The target is a HipA N-terminal domain-containing protein from Coriobacteriia.

Target sequence: MRQLDVYLGESLIGRIVENRKGGRFEYEQSIVGKLAGRPVLSMAFPAKVRPFGEAKTSAWFNGLLPEGNRRDEVCRSLGVLPYDWIGLLAEIGWECAGAVRVFEHAGG

Starting minibinder sequence: MSEEQRDALRELARELVEDYEFEALLRGYSEEERERIAMLFLELAMEAAGVAPENPEAIMQGLIEHLSSDEMRDLFERALARVQ

The two are predicted to dock like this:
């Protein structure tokens, strides 16, 4: 099962955890403790304890990734399936537009 | 609309209800009623956001771009009112 770390600027704000329900974003406990109810990742992602659903998570993070033919080209060069947004994000999430950066979590 | 697309929208609607934590508002409804409420909620949300019923990812992207959590709650309550 895969896990990605999600940064906003220099701050670790949460993680994407892949399980039987898919890849779901959840905030770090410290972020929820400081900012409960406030939008952190975006207006649709207020700080809360419960992980967000896979559809909402994938929709938001896919918005950071290449689309269409560009996505196919990037995925082909990296050996990642185009529908594997978690795998693609693990490869290129460090250079996403904006302040959000995503890194593959090392170890368990 | 194909059956495959309809099934995908059902799953999206279910995930939306879970993600926005509206389960408590469905207490006392049957599983069939809950499904109808969730689907009506999704339809109202797509209408409010101006999103066509394409694939679930495109729908979700449009919803989160145009609607706040408060607006989603208002739309869910409207769906509840219509089922009663």
């Amino acid at each position: 099962m895969r896990q990605l770390d999600v940064y906003l600027g220099e701050s670790l704000i949460g993680r994407i955890v892949e399980n039987r329900k898919g890849g779901r974003f959840e905030y770090e406990q410290s972020i929820v403790g400081k900012l409960a109810g406030r939008p952190v990742l975006s207006m649709a992602f207020p700080a809360k304890v419960r992980p967000f659903g896979e559809a909402k998570t994938s929709a938001w993070f896919n918005g950071l990734l290449p689309e269409g033919n560009r996505r196919d080209e990037v995925c082909r060069s990296l050996g990642v399936l185009p529908y594997d947004w978690i795998g693609l994000l693990a490869e290129i999430g460090w250079e996403c537009a904006g302040a959000v950066r995503v890194f593959e979590h090392a170890g368990g | 609309m194909s059956e495959e697309q309809r099934d995908a929208l059902r799953e999206l609607a279910r995930e939306l209800v879970e993600d926005y934590e509206f389960e408590a508002l469905l207490r006392g409804y049957s599983e069939e009623e809950r499904e109808r409420i969730a689907m009506l909620f999704l339809e109202l949300a797509m209408e409010a956001a101006g999103v066509a019923p394409e694939n679930p990812e495109a729908i979700m992207q449009g919803l989160i771009e145009h609607l706040s959590s408060d607006e989603m709650r208002d739309l869910f309550e409207r769906a509840l009112a219509r089922v009663q």

Every structure here is a prediction, and every effect on binding is computed from those models rather than measured.

## Design 1: position 19

With D to N at position 19, is the binder predicted to hold the target more tightly or more loosely than the starting sequence, our working design?

Result: More loosely. The binder's D19, on helix 1, forms a salt bridge with target K56, rests against target F52, and hydrogen bonds with target K48 and G53. Asparagine has nearly the same shape but no charge, and the model cannot place this variant reliably. The negative charge probably matters, and D19 stays.

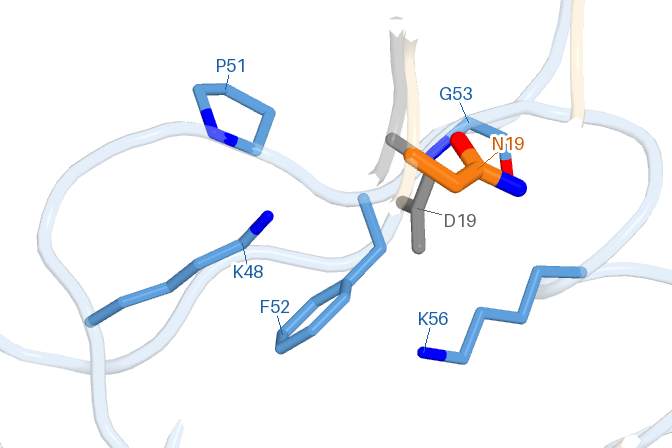
D to N at position 19, overlaid on the earlier pose, with the old side chain gray, the new one orange, and target residues including K48, F52 and K56 blue. These views use one predicted model apiece and draw its polar contacts as dashes; the text counts only contacts that most of the models share.

## Design 2: positions 15 and 57

What happens to predicted binding with E to Y at position 15 and E to S at position 57?

Result: It likely goes down. Binder E15 hydrogen bonds to the backbone of target E54 and A55, while binder E57, on helix 3, bonds to target N62. With both replaced, no dependable complex emerges, and we cannot assign the loss to either mutation.

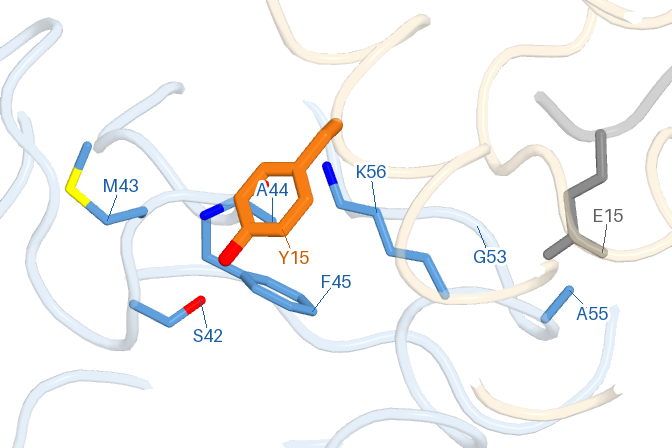
E to Y at position 15, overlaid on the earlier pose near target G53, A55 and K56.

## Design 3: positions 52 and 60

Following A to S at position 52 and M to Y at position 60, how does the binder compare with the working design?

Result: It is predicted to bind worse. The binder's loop residue A52 makes no lasting contact, but its M60 lies against target A55, K56 and A59. A rigid ring may fit that helical surface less well than flexible methionine, though the variant's placement is too uncertain to tell.

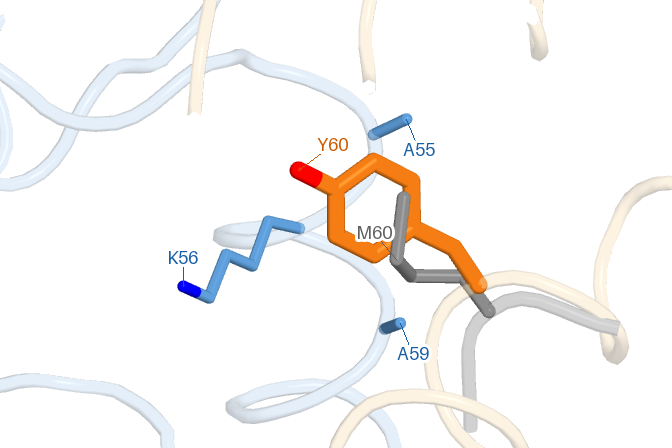
M to Y at position 60, overlaid on the earlier pose beside target A55, K56 and A59.

## Design 4: positions 21, 46, 61 and 80

Take E to G at position 21, M to L at 46, Q to Y at 61 and L to K at 80. Is this a tighter or a looser binder than the working design?

Result: Looser, by prediction. Binder E21 pairs with target K48, and binder Q61 hydrogen bonds to the backbone of target A59; the other two positions have no regular partner. Both interactions are put at risk, but the variant has no trustworthy pose to show what replaces them.

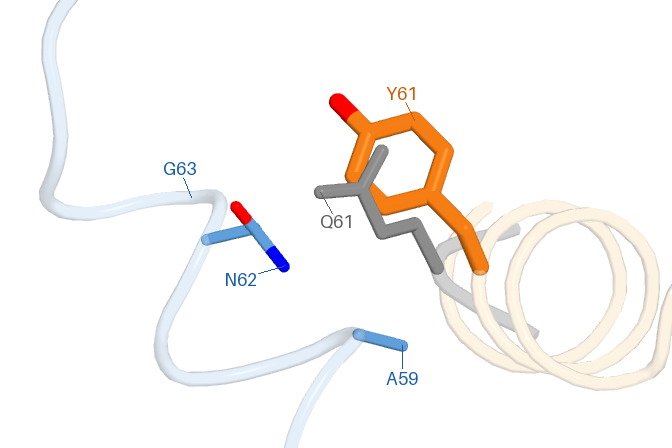
Q to Y at position 61, with target A59, N62 and G63.

## Design 5: positions 8, 15, 19 and 64

What happens to binding with A to T at position 8, E to R at 15, D to E at 19 and I to L at 64?

Result: It likely falls, according to the model, which finds no settled pose. Three contact sites change together: the charge reverses at 15, the acid lengthens at 19, and the side chain against target A44, K56, A59 and W60 changes shape at 64. Any of them could be responsible.

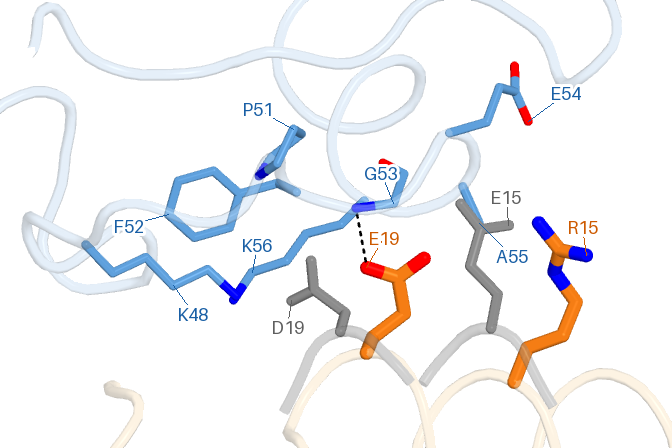
D to E at position 19 and E to R at position 15, with target K48, F52, E54 and K56.

## Design 6: position 19

Following D to W at position 19 alone, how does the binder compare with the working design?

Result: It is expected to bind worse, and its position on the target becomes uncertain. Tryptophan might seem a natural neighbor for target F52, but it cannot replace the salt bridge to target K56. Together with the asparagine result, this suggests a site suited to a small acid.

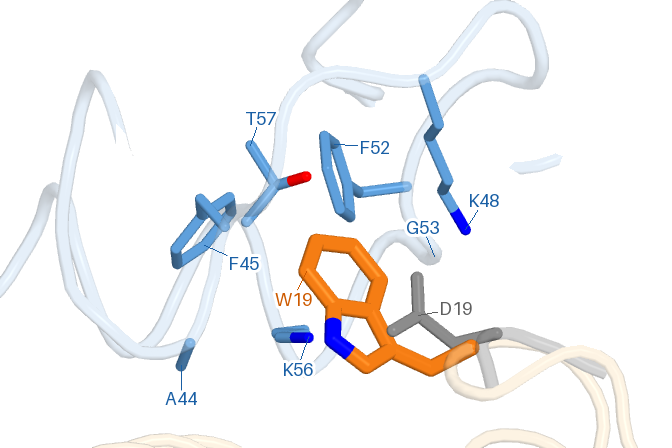
D to W at position 19, overlaid on the earlier pose among target K48, F52 and K56.

## Design 7: positions 15, 18, 57 and 69

Do E to N at position 15, E to Y at 18, E to S at 57 and S to I at 69 make a tighter or a looser binder?

Result: Looser, in the model, with no clear docking arrangement. Binder E18 and S69 only graze the target, whereas E15 and E57 make hydrogen bonds to it. Asparagine at 15 may be too short to reach the target backbone, although nothing here isolates that effect.

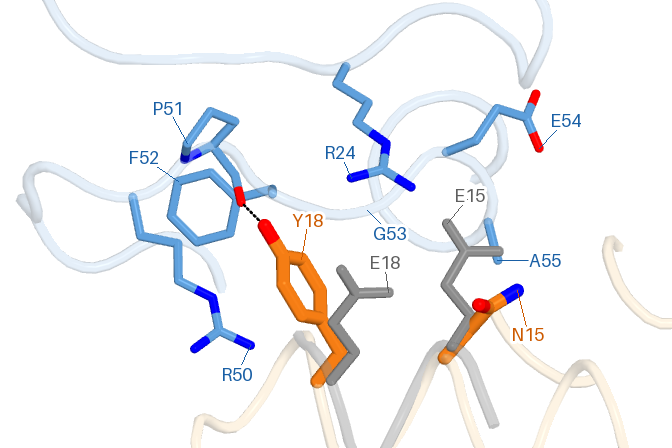
E to Y at position 18 and E to N at position 15, with target R24, R50, E54 and A55.

## Design 8: positions 18, 19, 21 and 61

What happens to predicted binding with E to W at position 18, D to T at 19, E to S at 21 and Q to V at 61?

Result: It likely drops. The binder gives up three acids facing a basic patch that includes target K48, R50 and K56, and valine's side chain cannot hydrogen bond to target A59. Lost charge pairing is a plausible cause, but the modelled complex is too unreliable to confirm it.

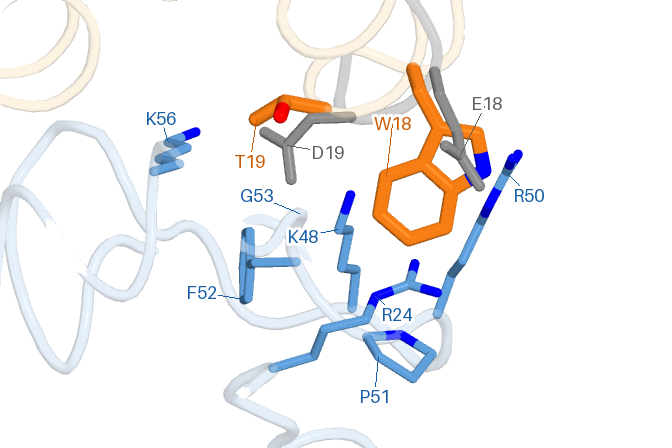
D to T at position 19 and E to W at position 18, overlaid on the earlier pose near target R24, K48, R50 and K56.

## Design 9: positions 19 and 23

After D to P at position 19 and E to D at position 23, how does binding compare with that of the working design?

Result: It is computed to be worse, and no convincing pose appears. Proline removes the charge and backbone NH at 19 and may distort helix 1. The shorter acid at loop position 23 may also struggle to reach target R50, the partner of binder E23. The starting sequence is still the working design.

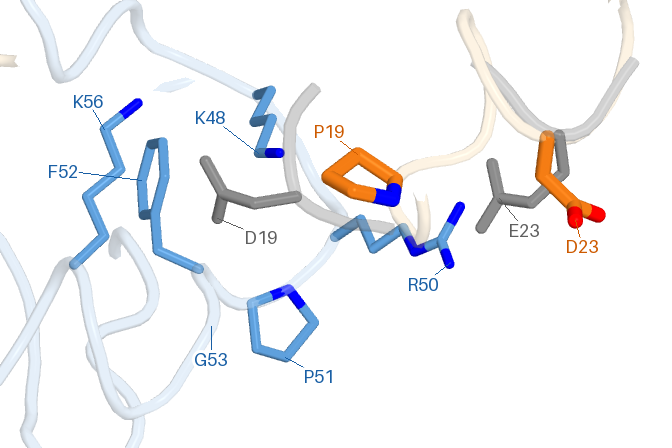
D to P at position 19 and E to D at position 23, overlaid on the earlier pose near target K48, R50 and K56.

## Design 10: positions 61 and 68

With Q to K at position 61 and S to G at position 68, is the binder tighter or looser than the working design?

Result: Tighter, by prediction. Binder K61 trades glutamine's contact with target A59 for a salt bridge to target E67, while loop position 68 has no lasting contact before or after. Elsewhere, binder E15 gains a backbone partner in target K56 and no longer sits close to the like charge of target E54, though binder E21 loses its bridge to target K48. The new charge pair may help, but neither mutation is tested alone. Both enter the working design.

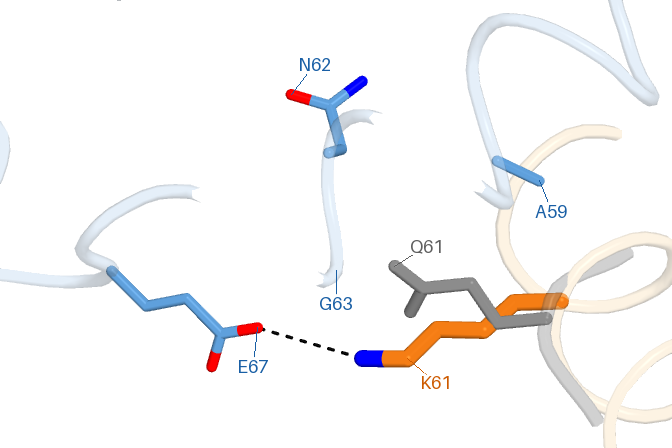
Q to K at position 61, with target A59, N62, G63 and E67.

## Design 11: positions 19 and 69

What happens to modelled binding with D to P at position 19 and S to K at position 69?

Result: It likely goes down a long way, and the binder cannot be placed with confidence. In the working design, D19 bridges to target K48 and lies against target F52, while S69 only brushes target M43 and P46. Earlier results make the loss of aspartate the stronger suspect.

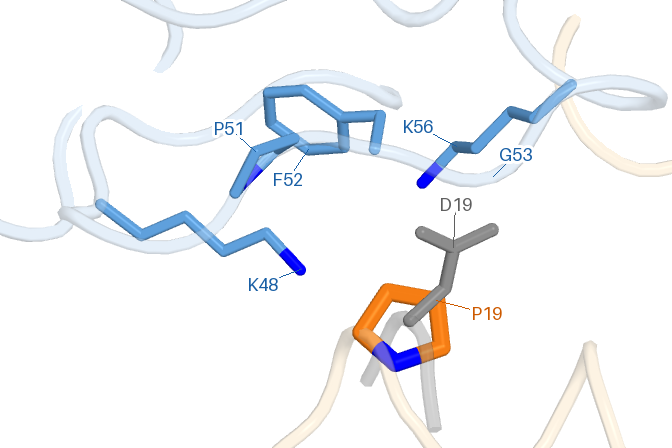
D to P at position 19, overlaid on the earlier pose beside target K48, F52 and G53.

## Design 12: position 67

Following L to F at position 67, how does the binder compare with the working design?

Result: It is predicted to bind better. Leucine in this binder loop has no consistent contact, and phenylalanine just reaches target A44. Meanwhile, binder K61 loses its bridge to target E67, so the contacts do not readily explain the gain. F67 is carried forward.

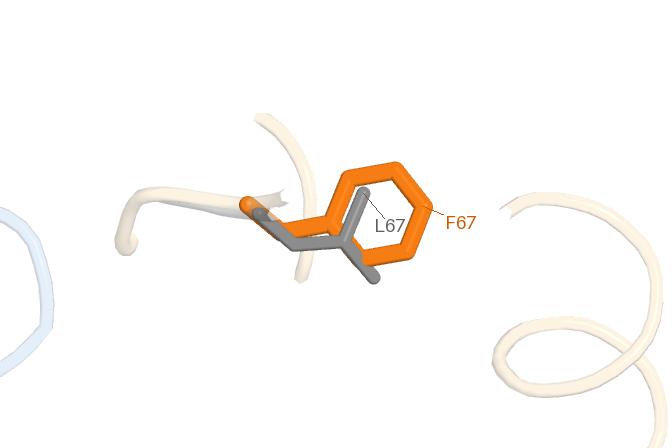
L to F at position 67, with no target residue close enough to be drawn.

## Design 13: positions 21 and 60

Do E to Y at position 21 and M to Y at position 60 give a tighter or a looser binder?

Result: Far looser, in the prediction, with no credible pose. Binder E21 lies along target K48 and R50, and binder M60 against target A55, K56 and A59. Both designs with tyrosine at 60 lose ground, which suggests crowding there, although each carries another mutation.

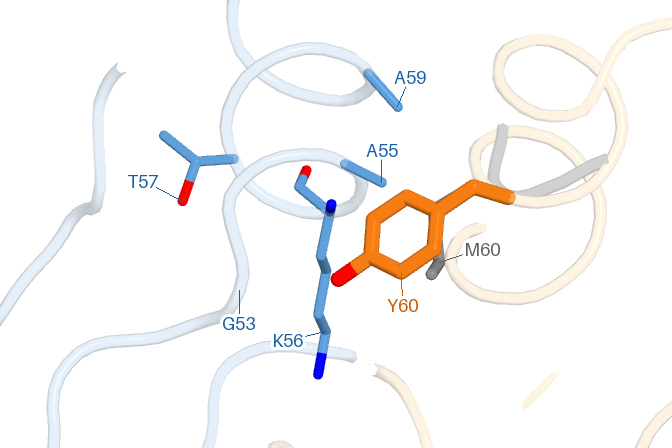
M to Y at position 60, overlaid on the earlier pose near target A55, K56 and A59.

## Design 14: positions 40, 57, 64 and 69

What happens to predicted binding with L to A at position 40, E to S at 57, I to D at 64 and S to A at 69?

Result: It likely goes up by a wide margin. Where binder I64 rested against target A44, K56 and W60, D64 hydrogen bonds to target S42 and W60, whose hydroxyl and indole NH are natural donors for a carboxylate. Binder S57 replaces glutamate's hydrogen bond to target N62 with bonds to the backbone of target A59 and G63. Binder A40 has no steady partner, and A69 only skims target M43.

The whole binder also shifts. Its E11 now meets target A55, and its L12 and E15 meet target K56, while its D19 and Y20 give up hydrogen bonds. Serine at 57 also appeared in designs 2 and 7, so a mutation in a losing group need not be harmful itself. No single change can claim the credit, and all four join the working design.

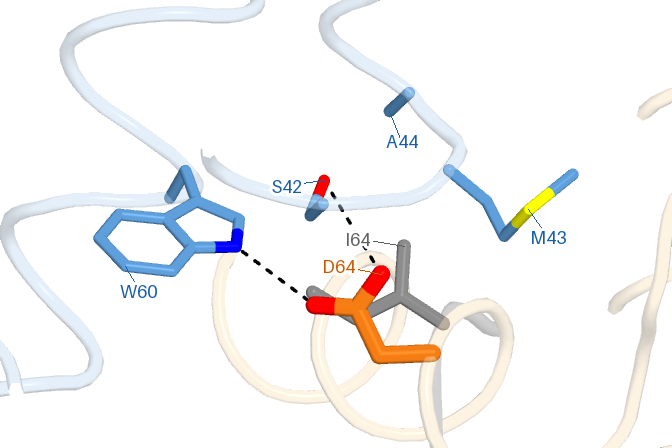
I to D at position 64, with the old binder overlaid on the new pose beside target S42, M43, A44 and W60.

## Design 15: positions 15 and 20

After E to L at position 15 and Y to F at position 20, how does the binder compare with the working design?

Result: It is expected to bind far worse, and its docking becomes uncertain. Binder Y20, against target M43 and A44, loses only a hydroxyl. Leucine at 15, however, cannot reproduce glutamate's hydrogen bonds to the backbone of target A55 and K56, which seems the likelier cost.

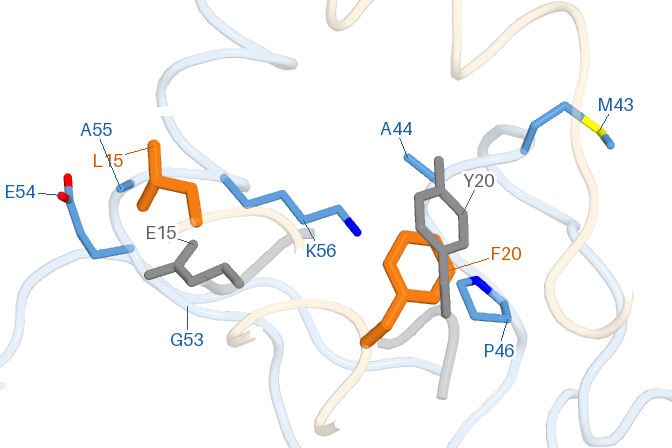
E to L at position 15 and Y to F at position 20, with target M43, A44, A55 and K56.

## Design 16: positions 20 and 21

With Y to I at position 20 and E to P at position 21, is the binder tighter or looser than the working design?

Result: Tighter, as modelled. Neither new loop residue touches the target consistently, and tyrosine's contact with target M43 and A44 disappears. Elsewhere, the backbone of binder E15 gains a hydrogen bond to target K56, and binder S57 switches its bonding from target A59 and G63 to target E67. The benefit appears indirect, perhaps from a stiffer loop. Both mutations are kept.

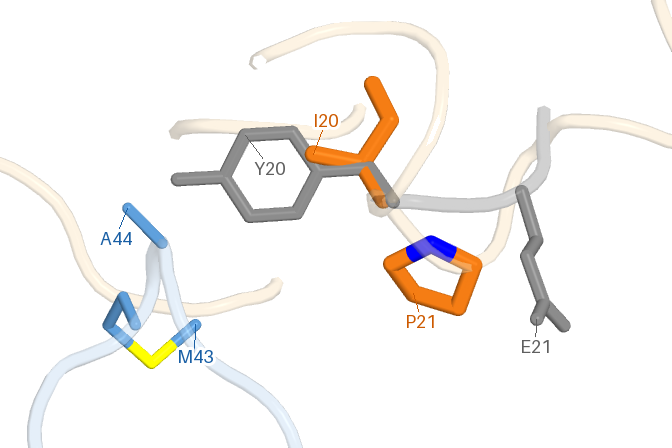
Y to I at position 20 and E to P at position 21, with target M43 and A44.

## Design 17: positions 24 and 64

What happens to computed binding with A to P at position 24 and D to I at position 64?

Result: It likely falls steeply, leaving no well-defined complex. Restoring isoleucine removes the acid that bonds to target S42 and W60, which supports a role for binder D64. Still, proline could disturb the binder's loop, even though A24 has no regular target contact.

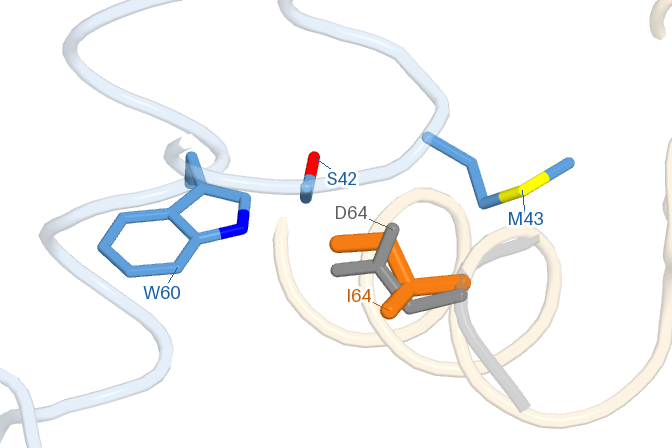
D to I at position 64, with target S42, M43 and W60.

## Design 18: positions 12 and 19

Following L to F at position 12 and D to E at position 19, how does the binder compare with the working design?

Result: It is predicted to bind far worse. Binder F12 extends leucine's contact with target K56 to target A55 and A59, and binder E19 keeps the salt bridges to target K48 and K56 while leaving target P46. Yet binder E11 loses target A55, binder E15 loses its bond to target E54, and binder S57 trades packing against target N62 for a bond to target A59. The larger side chains may nudge their neighbors out of place, although the contacts do not fully explain so large a loss. Neither mutation is kept.

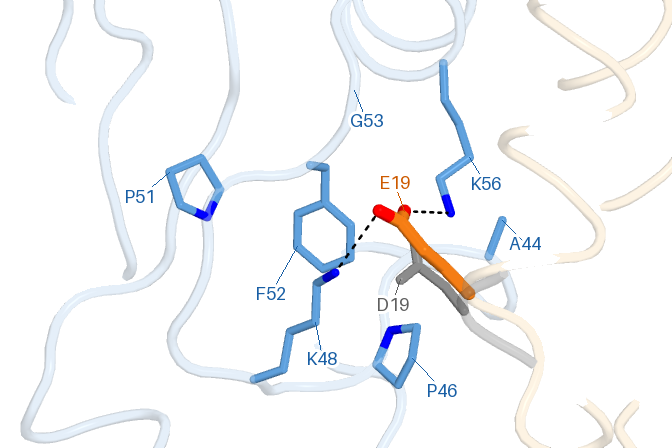
D to E at position 19, with target P46, K48, F52 and K56.

## What the predictions favor

Design 16 is the best overall, with a confidently modelled interface and far better predicted binding than the start. It combines the mutations of designs 10, 12, 14 and 16.

Final sequence: MSEEQRDALRELARELVEDIPFEALLRGYSEEERERIAMAFLELAMEAAGVAPENPSAIMKGLDEHFGADEMRDLFERALARVQ

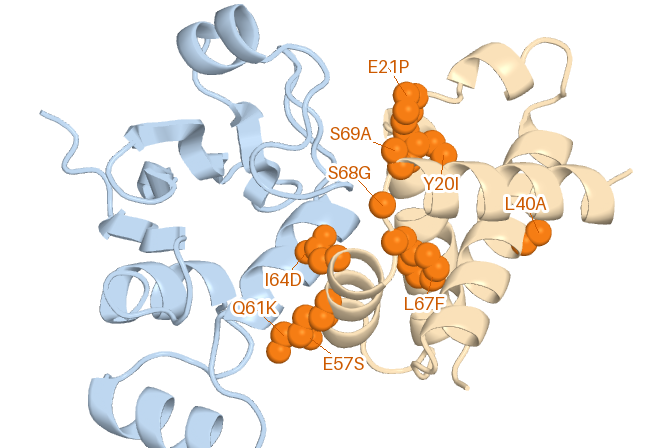
The whole final complex, with the target pale blue, the binder pale orange, and side chains that differ from the start as orange spheres.

Binder helices 1 and 3 carry the interface. On helix 1, the predictions favor glutamate at 15, hydrogen bonding to the backbone of target E54, A55 and K56, and aspartate at 19, pairing with target K48 and K56. The case for D19 is the most direct, because it is also tested alone. Binder E11, L12 and L16 add packing around target A55 and K56.

On helix 3, they favor flexible, nonpolar methionine at 60 against target K56, A59 and W60, and aspartate at 64 for target S42 and W60. A small polar serine at 57 meets target N62 and E67, and lysine at 61 bonds to the backbone of target G63. The residues at 57, 61 and 64 all arrive with other mutations, so their individual worth is inferred. In the loops, the models prefer phenylalanine at 67, and isoleucine at 20 together with proline at 21, despite little direct contact.

The predictions argue against replacing binder D19 and, on the evidence of combined mutations, against replacing E15, putting an aromatic ring at 12 or 60, or returning 64 to isoleucine.